Q: What is the starting design, and how does it sit on its target?

A: It is an 88-residue helical minibinder against the UPF0250 protein BUCNMO_368 from Enterobacterales. Nothing here has been made or tested; structures and binding effects are all predictions.

Target: MEKKLKSMLTFPCSFTYKIIGTANPELVDNIIKVIQLQIPGDYTPQIKSSNKGNYISISVTIHANNLFQIKNLYYELSKINMVKIIF

Starting binder: NNDDDDDELSLFFVEILKEALDEIIQGGEQYRSQAIQLFKVLESRSLSKKGRKEARKELKIIRKILKKAPKKFKEFLKKVEKLIKKLR

This is the structural model for those sequences.
Amino acid sequence: MEKKLKSMLTFPCSFTYKIIGTANPELVDNIIKVIQLQIPGDYTPQIKSSNKGNYISISVTIHANNLFQIKNLYYELSKINMVKIIF
Amino acid sequence: NNDDDDDELSLFFVEILKEALDEIIQGGEQYRSQAIQLFKVLESRSLSKKGRKEARKELKIIRKILKKAPKKFKEFLKKVEKLIKKLR
Repeated sequence: MEKKLKSMLTFPCSFTYKIIGTANPELVDNIIKVIQLQIPGDYTPQIKSSNKGNYISISVTIHANNLFQIKNLYYELSKINMVKIIF
Repeated sequence: NNDDDDDELSLFFVEILKEALDEIIQGGEQYRSQAIQLFKVLESRSLSKKGRKEARKELKIIRKILKKAPKKFKEFLKKVEKLIKKLR
């Protein structure tokens, strides 16, 4: 993964995470807190709900200066128990 | 997770996958690097039967668009064709 991402990215760049997790009001706040700790900024995530409402998706764009920031956020976001899929 | 192939989760994933693919196609070269992560997640994720069917449907639509697109989408097209076959 890291080797392919490095060959495909030119830094600095915008990178968009799409995160699917359980429909819990705290999920969005937890995601933003994790991102803020690594890359402080003002974030306006886009949120969608599944048809039955059990899941939400969060789309958030960061401005990354290097591959470590992207890789580390994948790792830290994956620790959130409510998160099911990150891509 | 490995124990819970929820149709709702699988179908929602495919909906967001379609969104991501559309953004990659319309966003040009700056979004192509993000396609690698999207394909890796799709290849590694266990989808429900309904989810696989819907994913193949969306990938076939994207394949049609990519076949008419400029040569620079050639590698992207190859990956899409591989995924369609895998999701049979």

The binder's first helix lays F12, F13 and I16 across the target's strands, while E8 hydrogen-bonds to the target loop from S50 to N54. Its second helix lies against target F87 and the target's N-terminal stretch. Each round mutates the baseline, the best design so far. From here on, residues are the binder's unless labelled as the target's.

Q: Round 1 makes D4->E and D5->K, where neither aspartate has a steady target contact. Does that impair binding?

A: No, predicted binding improves, and this becomes the baseline. Neither new residue makes a steady contact, and Q37 leaves target F87, so the contacts don't explain the gain.

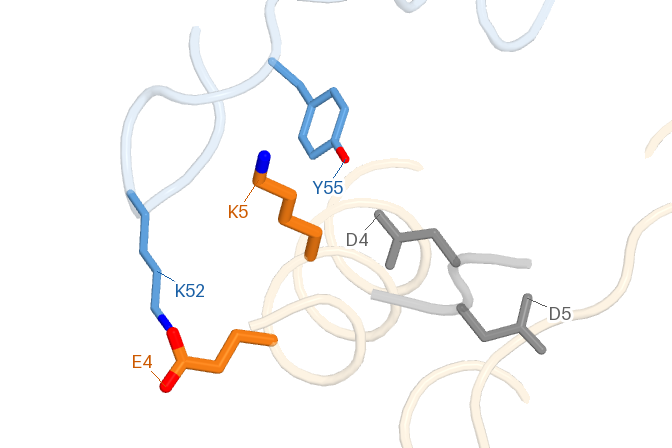
D4->E and D5->K near target K52 and Y55, with old side chains gray, new ones orange and target residues blue. In every panel, a dashed line is a polar contact in that particular model; the text counts only contacts that most of the models share.

Q: Round 2 tries F12->E and E23->W. F12 nestles against target I20, K48 to S50 and Y55 to S57; E23 forms a salt bridge with target K18. How would the interaction change?

A: It is predicted to weaken greatly, so the baseline stays. No reliable pose emerges. Putting a charge where a ring covered nonpolar surface is probably costly, though losing the salt bridge may contribute.

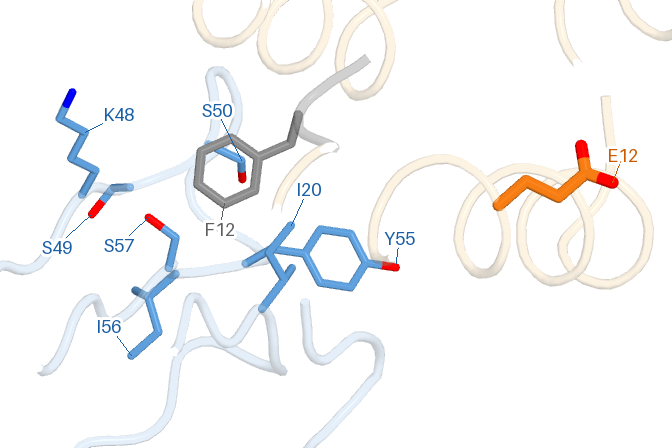
F12->E with target I20, Y55 and S57.

Q: Round 3 combines F12->M at that same patch, E19->L, replacing salt bridges to target K18 and K48, and I36->Q, replacing contacts with target M1 and M8. I need something at least as good as the baseline. Does this qualify?

A: No, it is predicted to fall far short, with no dependable placement. Methionine is hydrophobic but lacks a flat ring; that may matter, as may the leucine's inability to pair with lysines.

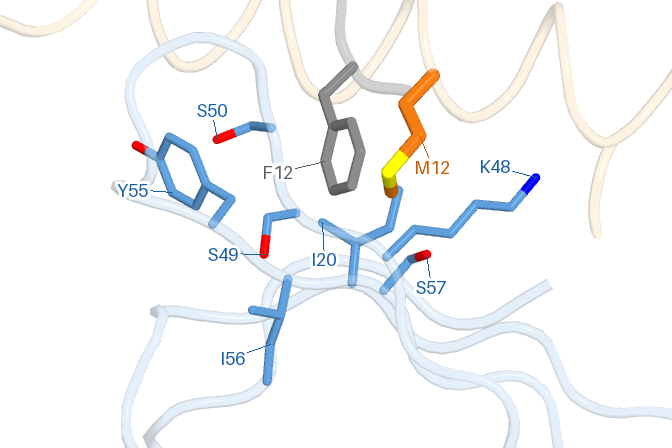
F12->M with target I20, S50 and Y55.

Q: Round 4 pairs F12->S with I16->L. Beside the F12 patch, I16 touches target K18, I20, S57 and F87. Is stronger binding likely?

A: No, it is computed to be much weaker, and the pose is uncertain. Serine presumably leaves the ring's space empty; the leucine can't be judged separately.

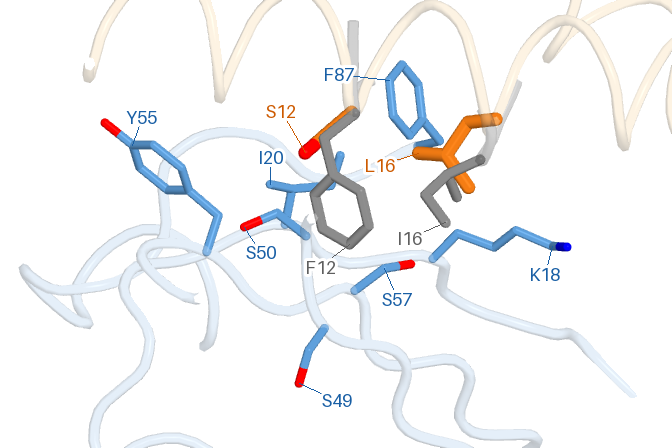
F12->S and I16->L with target K18, I20, Y55 and F87.

Q: Round 5 changes those two packing residues and the partner of target K18 and K48: F12->L, I16->W and E19->Y. Would that be a step backward?

A: Yes, predicted binding worsens sharply, without a trustworthy pose. Hydrophobic bulk alone seems insufficient: leucine may underfill its site, tryptophan may crowd its own, and tyrosine lacks the charge.

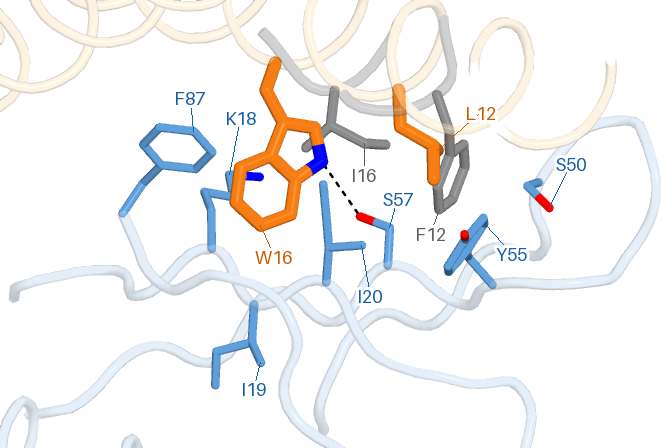
I16->W and F12->L with target K18, I20, Y55 and F87.

Q: Round 6 brings E8->D, Q34->R and Q37->R. E8 hydrogen-bonds to the target loop, while Q34 touches target F15 and Q37 target L5. Does this hurt binding?

A: No, it is predicted to help, and all three join the baseline. The pose shifts. D8 keeps hydrogen bonds to target S50 and N54 and reaches the backbone of target N51 instead of G53. R34 and R37 hydrogen-bond to the backbone of target T16 and I86, respectively, and both lean on target F87. K5 now meets target N54, though L9 and I16 lose some packing. Arginine plausibly suits this site because it can both donate to backbone carbonyls and lie against a ring, but the credit is shared.

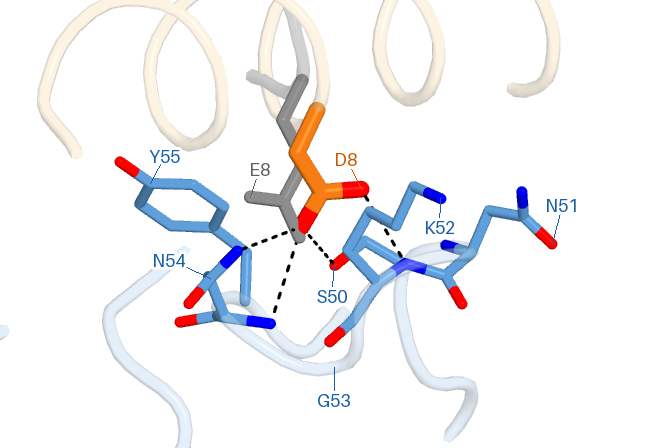
E8->D beside the target loop from S50 to N54.

Q: Round 7 has F13->T, Y31->E and V41->A. F13 rests on target I20, I85 and F87; Y31 grazes target T16, and V41 target I85. Is binding impaired?

A: Yes, severely in the prediction, so round 6 remains the baseline. T13 only brushes target I20 and I85, E31 has no steady partner, and A41 sits against target I85. R37 loses its backbone bond. Threonine is probably too small for this hydrophobic patch.

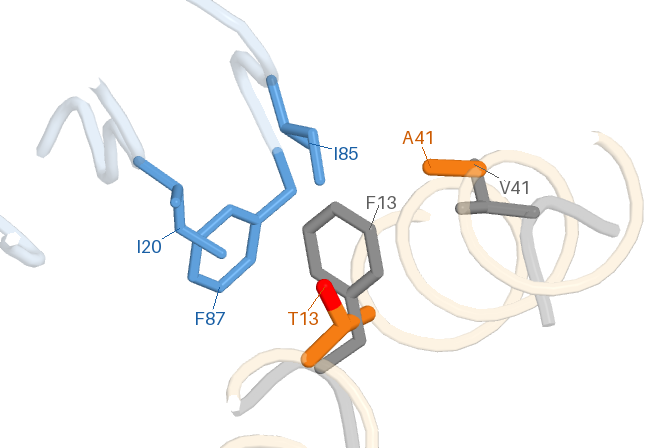
F13->T and V41->A with target I20, I85 and F87.

Q: Round 8 makes A20->N, I61->K and K78->E, all at positions without steady target contacts. What happens to the interaction?

A: It is predicted to weaken. N20 reaches target F87 and D6 bonds to target Y55, but the pose moves, costing the bond from D8 to target N51 and the bridge from E19 to target K18. The new contacts apparently don't compensate.

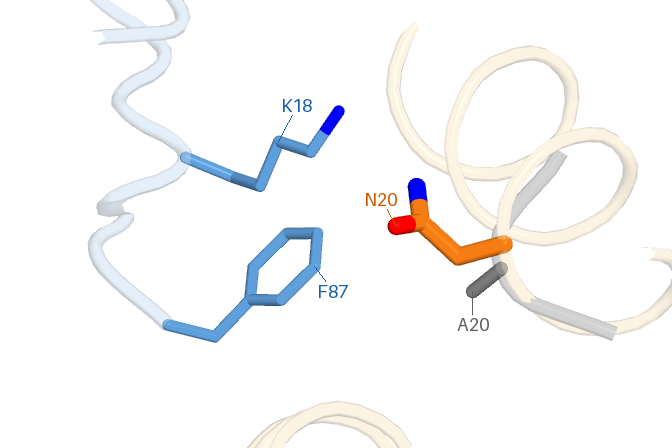
A20->N with target K18 and F87.

Q: Round 9 tries K71->P, K72->E and L87->V, also at sites that don't steadily touch the target. Does it at least match the baseline?

A: No, its predicted binding is far poorer. The new residues make no steady contacts, while D8 loses target N51 and R34 leaves target F87. An effect through the binder's fold is possible, but the cause is unclear.

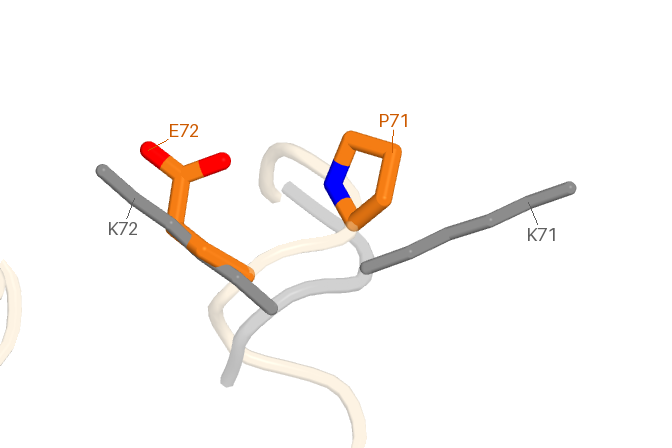
K71->P and K72->E, with no target residue close enough to draw.

Q: Round 10 makes D8->E at the target loop, plus L21->I and E43->M, which replace residues with no steady contact. Is that likely to strengthen binding?

A: No, it probably weakens it greatly. E8 recovers its original contacts, but the pose shifts, K5 leaves target N54 and R34 leaves target F87. The longer acid may seat the binder differently, though its two companions could be responsible.

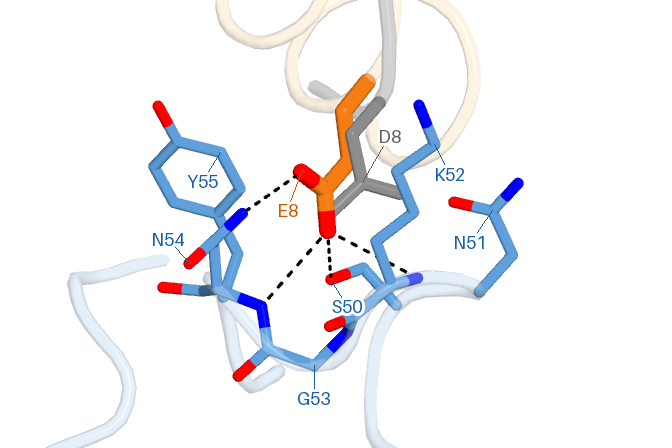
D8->E with target S50 to Y55.

Q: Round 11 combines E4->D, D8->L and L38->T. E4 touches target K52, D8 bonds to the target loop, and L38 lies on target F87. A step backward?

A: Yes, a large one in the prediction, with no credible pose. Leucine's side chain cannot accept the loop's hydrogen bonds, and threonine probably covers less of the target's ring.

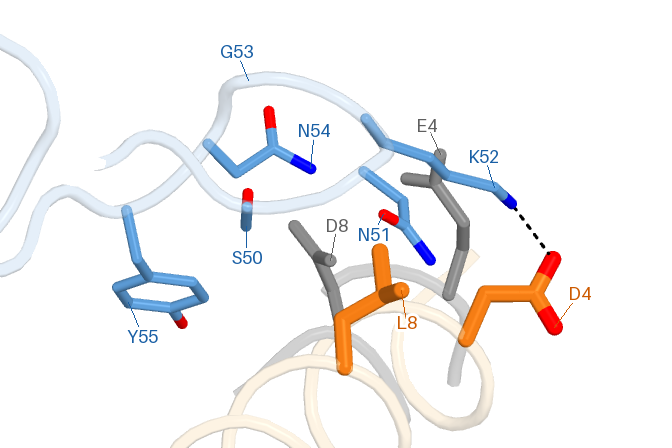
D8->L and E4->D with target S50, K52 and N54.

Q: Round 12 has L9->I, F12->N and Q30->M. L9 touches target Y55, F12 fills its patch on the strands, and Q30 skims target L9. Does binding suffer?

A: Yes, it is predicted to suffer badly. I9 adds target I20 and K84, and M30 settles on target L9, but N12 merely grazes target S50 and S57, and F13 loses target I20. Gains at the edge seemingly can't replace the central ring.

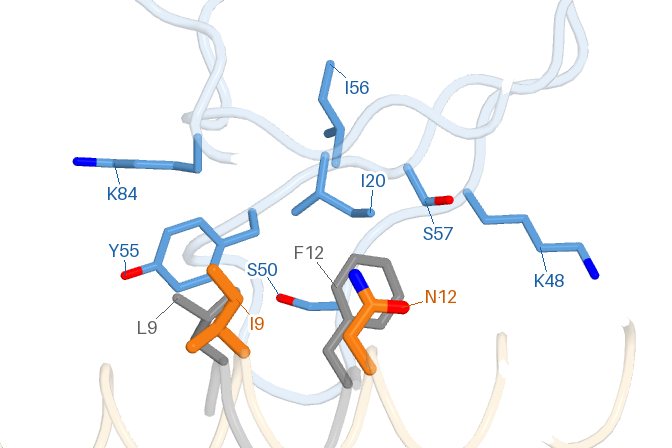
F12->N and L9->I with target I20, Y55 and K84.

Q: Round 13 makes F12->S in that patch, E29->Q, where there is no steady contact, and R37->G, where arginine holds target I86 and F87. Does this impair binding?

A: Yes, computed binding drops steeply and the pose shifts. S12 hardly reaches target S50 and Y55, and G37 hardly reaches target F87. Both helices probably lose an anchor.

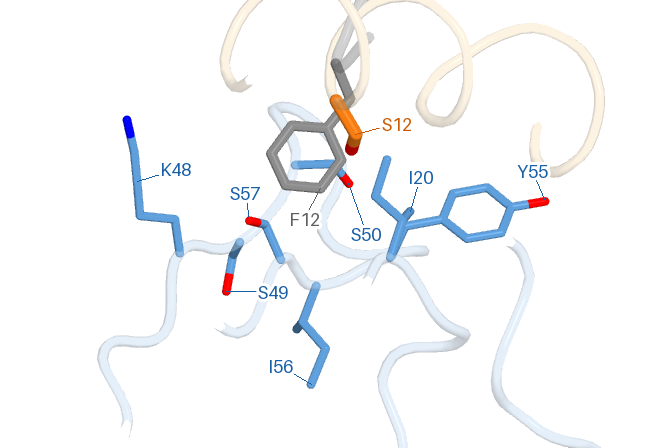
F12->S with target I20, S50 and Y55.

Q: Round 14 pairs E15->D with S46->K; neither original steadily touches the target. How would the interaction change?

A: It is expected to weaken greatly. Neither replacement finds a partner, and D8 loses target N51 while some packing appears elsewhere. Aspartate favors helices less than glutamate does, but the contacts don't account for so large a drop.

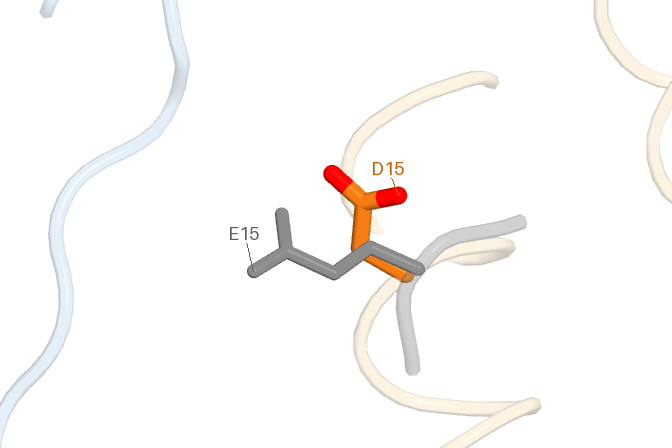
E15->D, with no target residue near enough to show.

Q: Round 15 tries E29->Y and I61->K, again replacing residues without steady contacts. Is it as good as the baseline?

A: No, it is predicted to be far weaker. Neither new residue engages the target, and R34 and R37 both come off target F87. I61->K also featured in round 8, so a charge there may disturb the binder's packing, but it never appears alone.

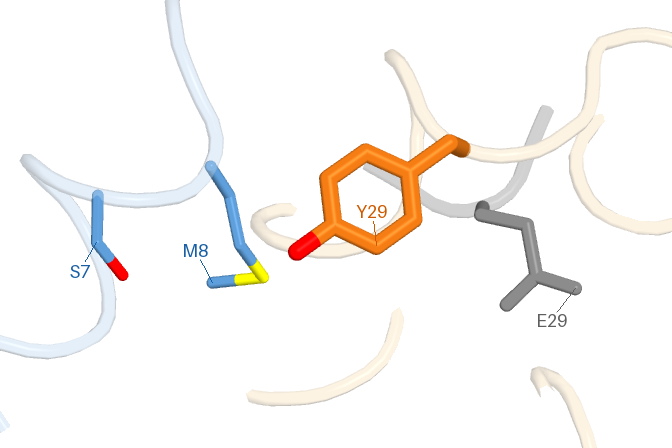
E29->Y near target S7 and M8.

Q: Round 16 combines D8->E at the target loop with R34->Y and L38->F. R34 bonds to target T16, and both it and L38 touch target F87. Is stronger binding likely?

A: No, the prediction is much weaker. E8 resumes its original contacts, Y34 touches target T16 without the hydrogen bond, and F38 meets target K18 and F87. E4 gains a salt bridge to target K52, but E19 loses target K18 and R37 its backbone bond. Extra rings apparently don't make up for the lost polar links.

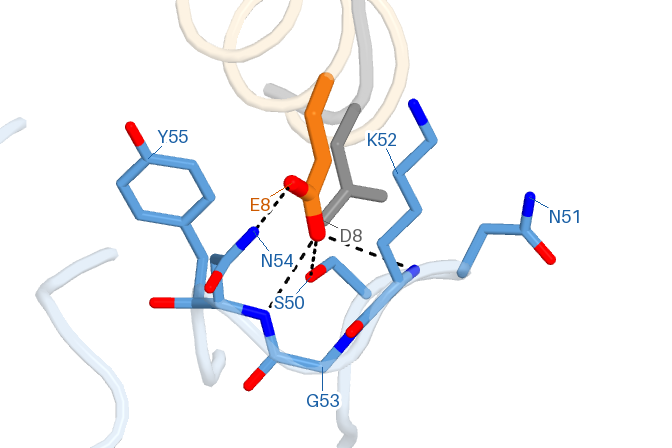
D8->E beside target S50, K52 and N54.

Q: Round 17 makes E43->Q and V80->A, at positions with no steady target contact. Would that set the binder back?

A: Yes, predicted binding worsens greatly. Neither replacement engages the target, yet the pose shifts and R37 loses its bond to target I86. Alanine might loosen the binder's own packing, though that is conjecture.

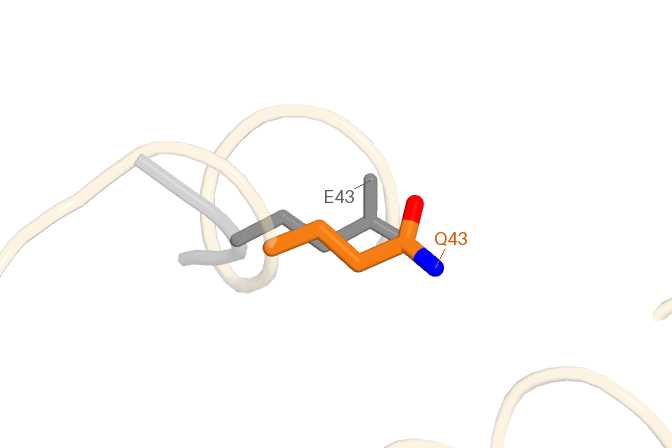
E43->Q, with no target residue close enough to draw.

Q: Which design is best overall?

A: The round 6 design, carrying D4->E, D5->K, E8->D, Q34->R and Q37->R. It is predicted to bind far better than the start, with a confidently modelled interface.

Final binder: NNDEKDDDLSLFFVEILKEALDEIIQGGEQYRSRAIRLFKVLESRSLSKKGRKEARKELKIIRKILKKAPKKFKEFLKKVEKLIKKLR

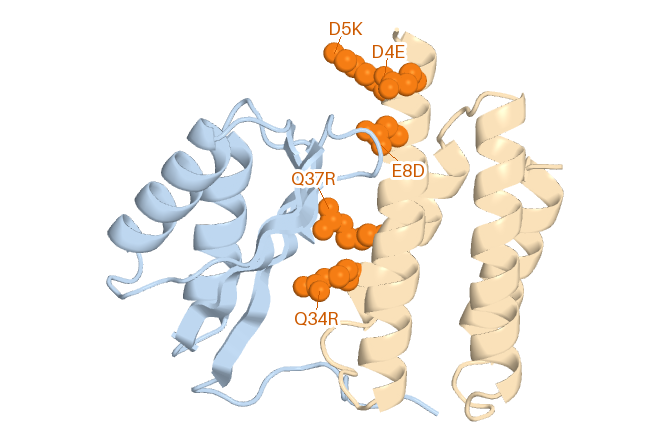
The final complex, target pale blue and binder pale orange, with side chains that differ from the start as orange spheres.

Q: What does this target want from a binder?

A: The predictions favor phenylalanines at 12 and 13, covering target I20, Y55, I85 and F87, flanked by hydrophobic L9, I16 and L38. They favor an acid at 8, aspartate in the best design, for the target loop, and glutamate at 19 for target K18 and K48. Arginines at 34 and 37 link the second helix to the target's backbone while resting on its F87.

They argue against replacing either phenylalanine, putting a nonpolar residue at 8, or giving up the arginines. They also caution against treating positions outside the interface as free, since even mild changes there can accompany large predicted losses. Every round changes several residues, so these preferences remain inferences from combinations.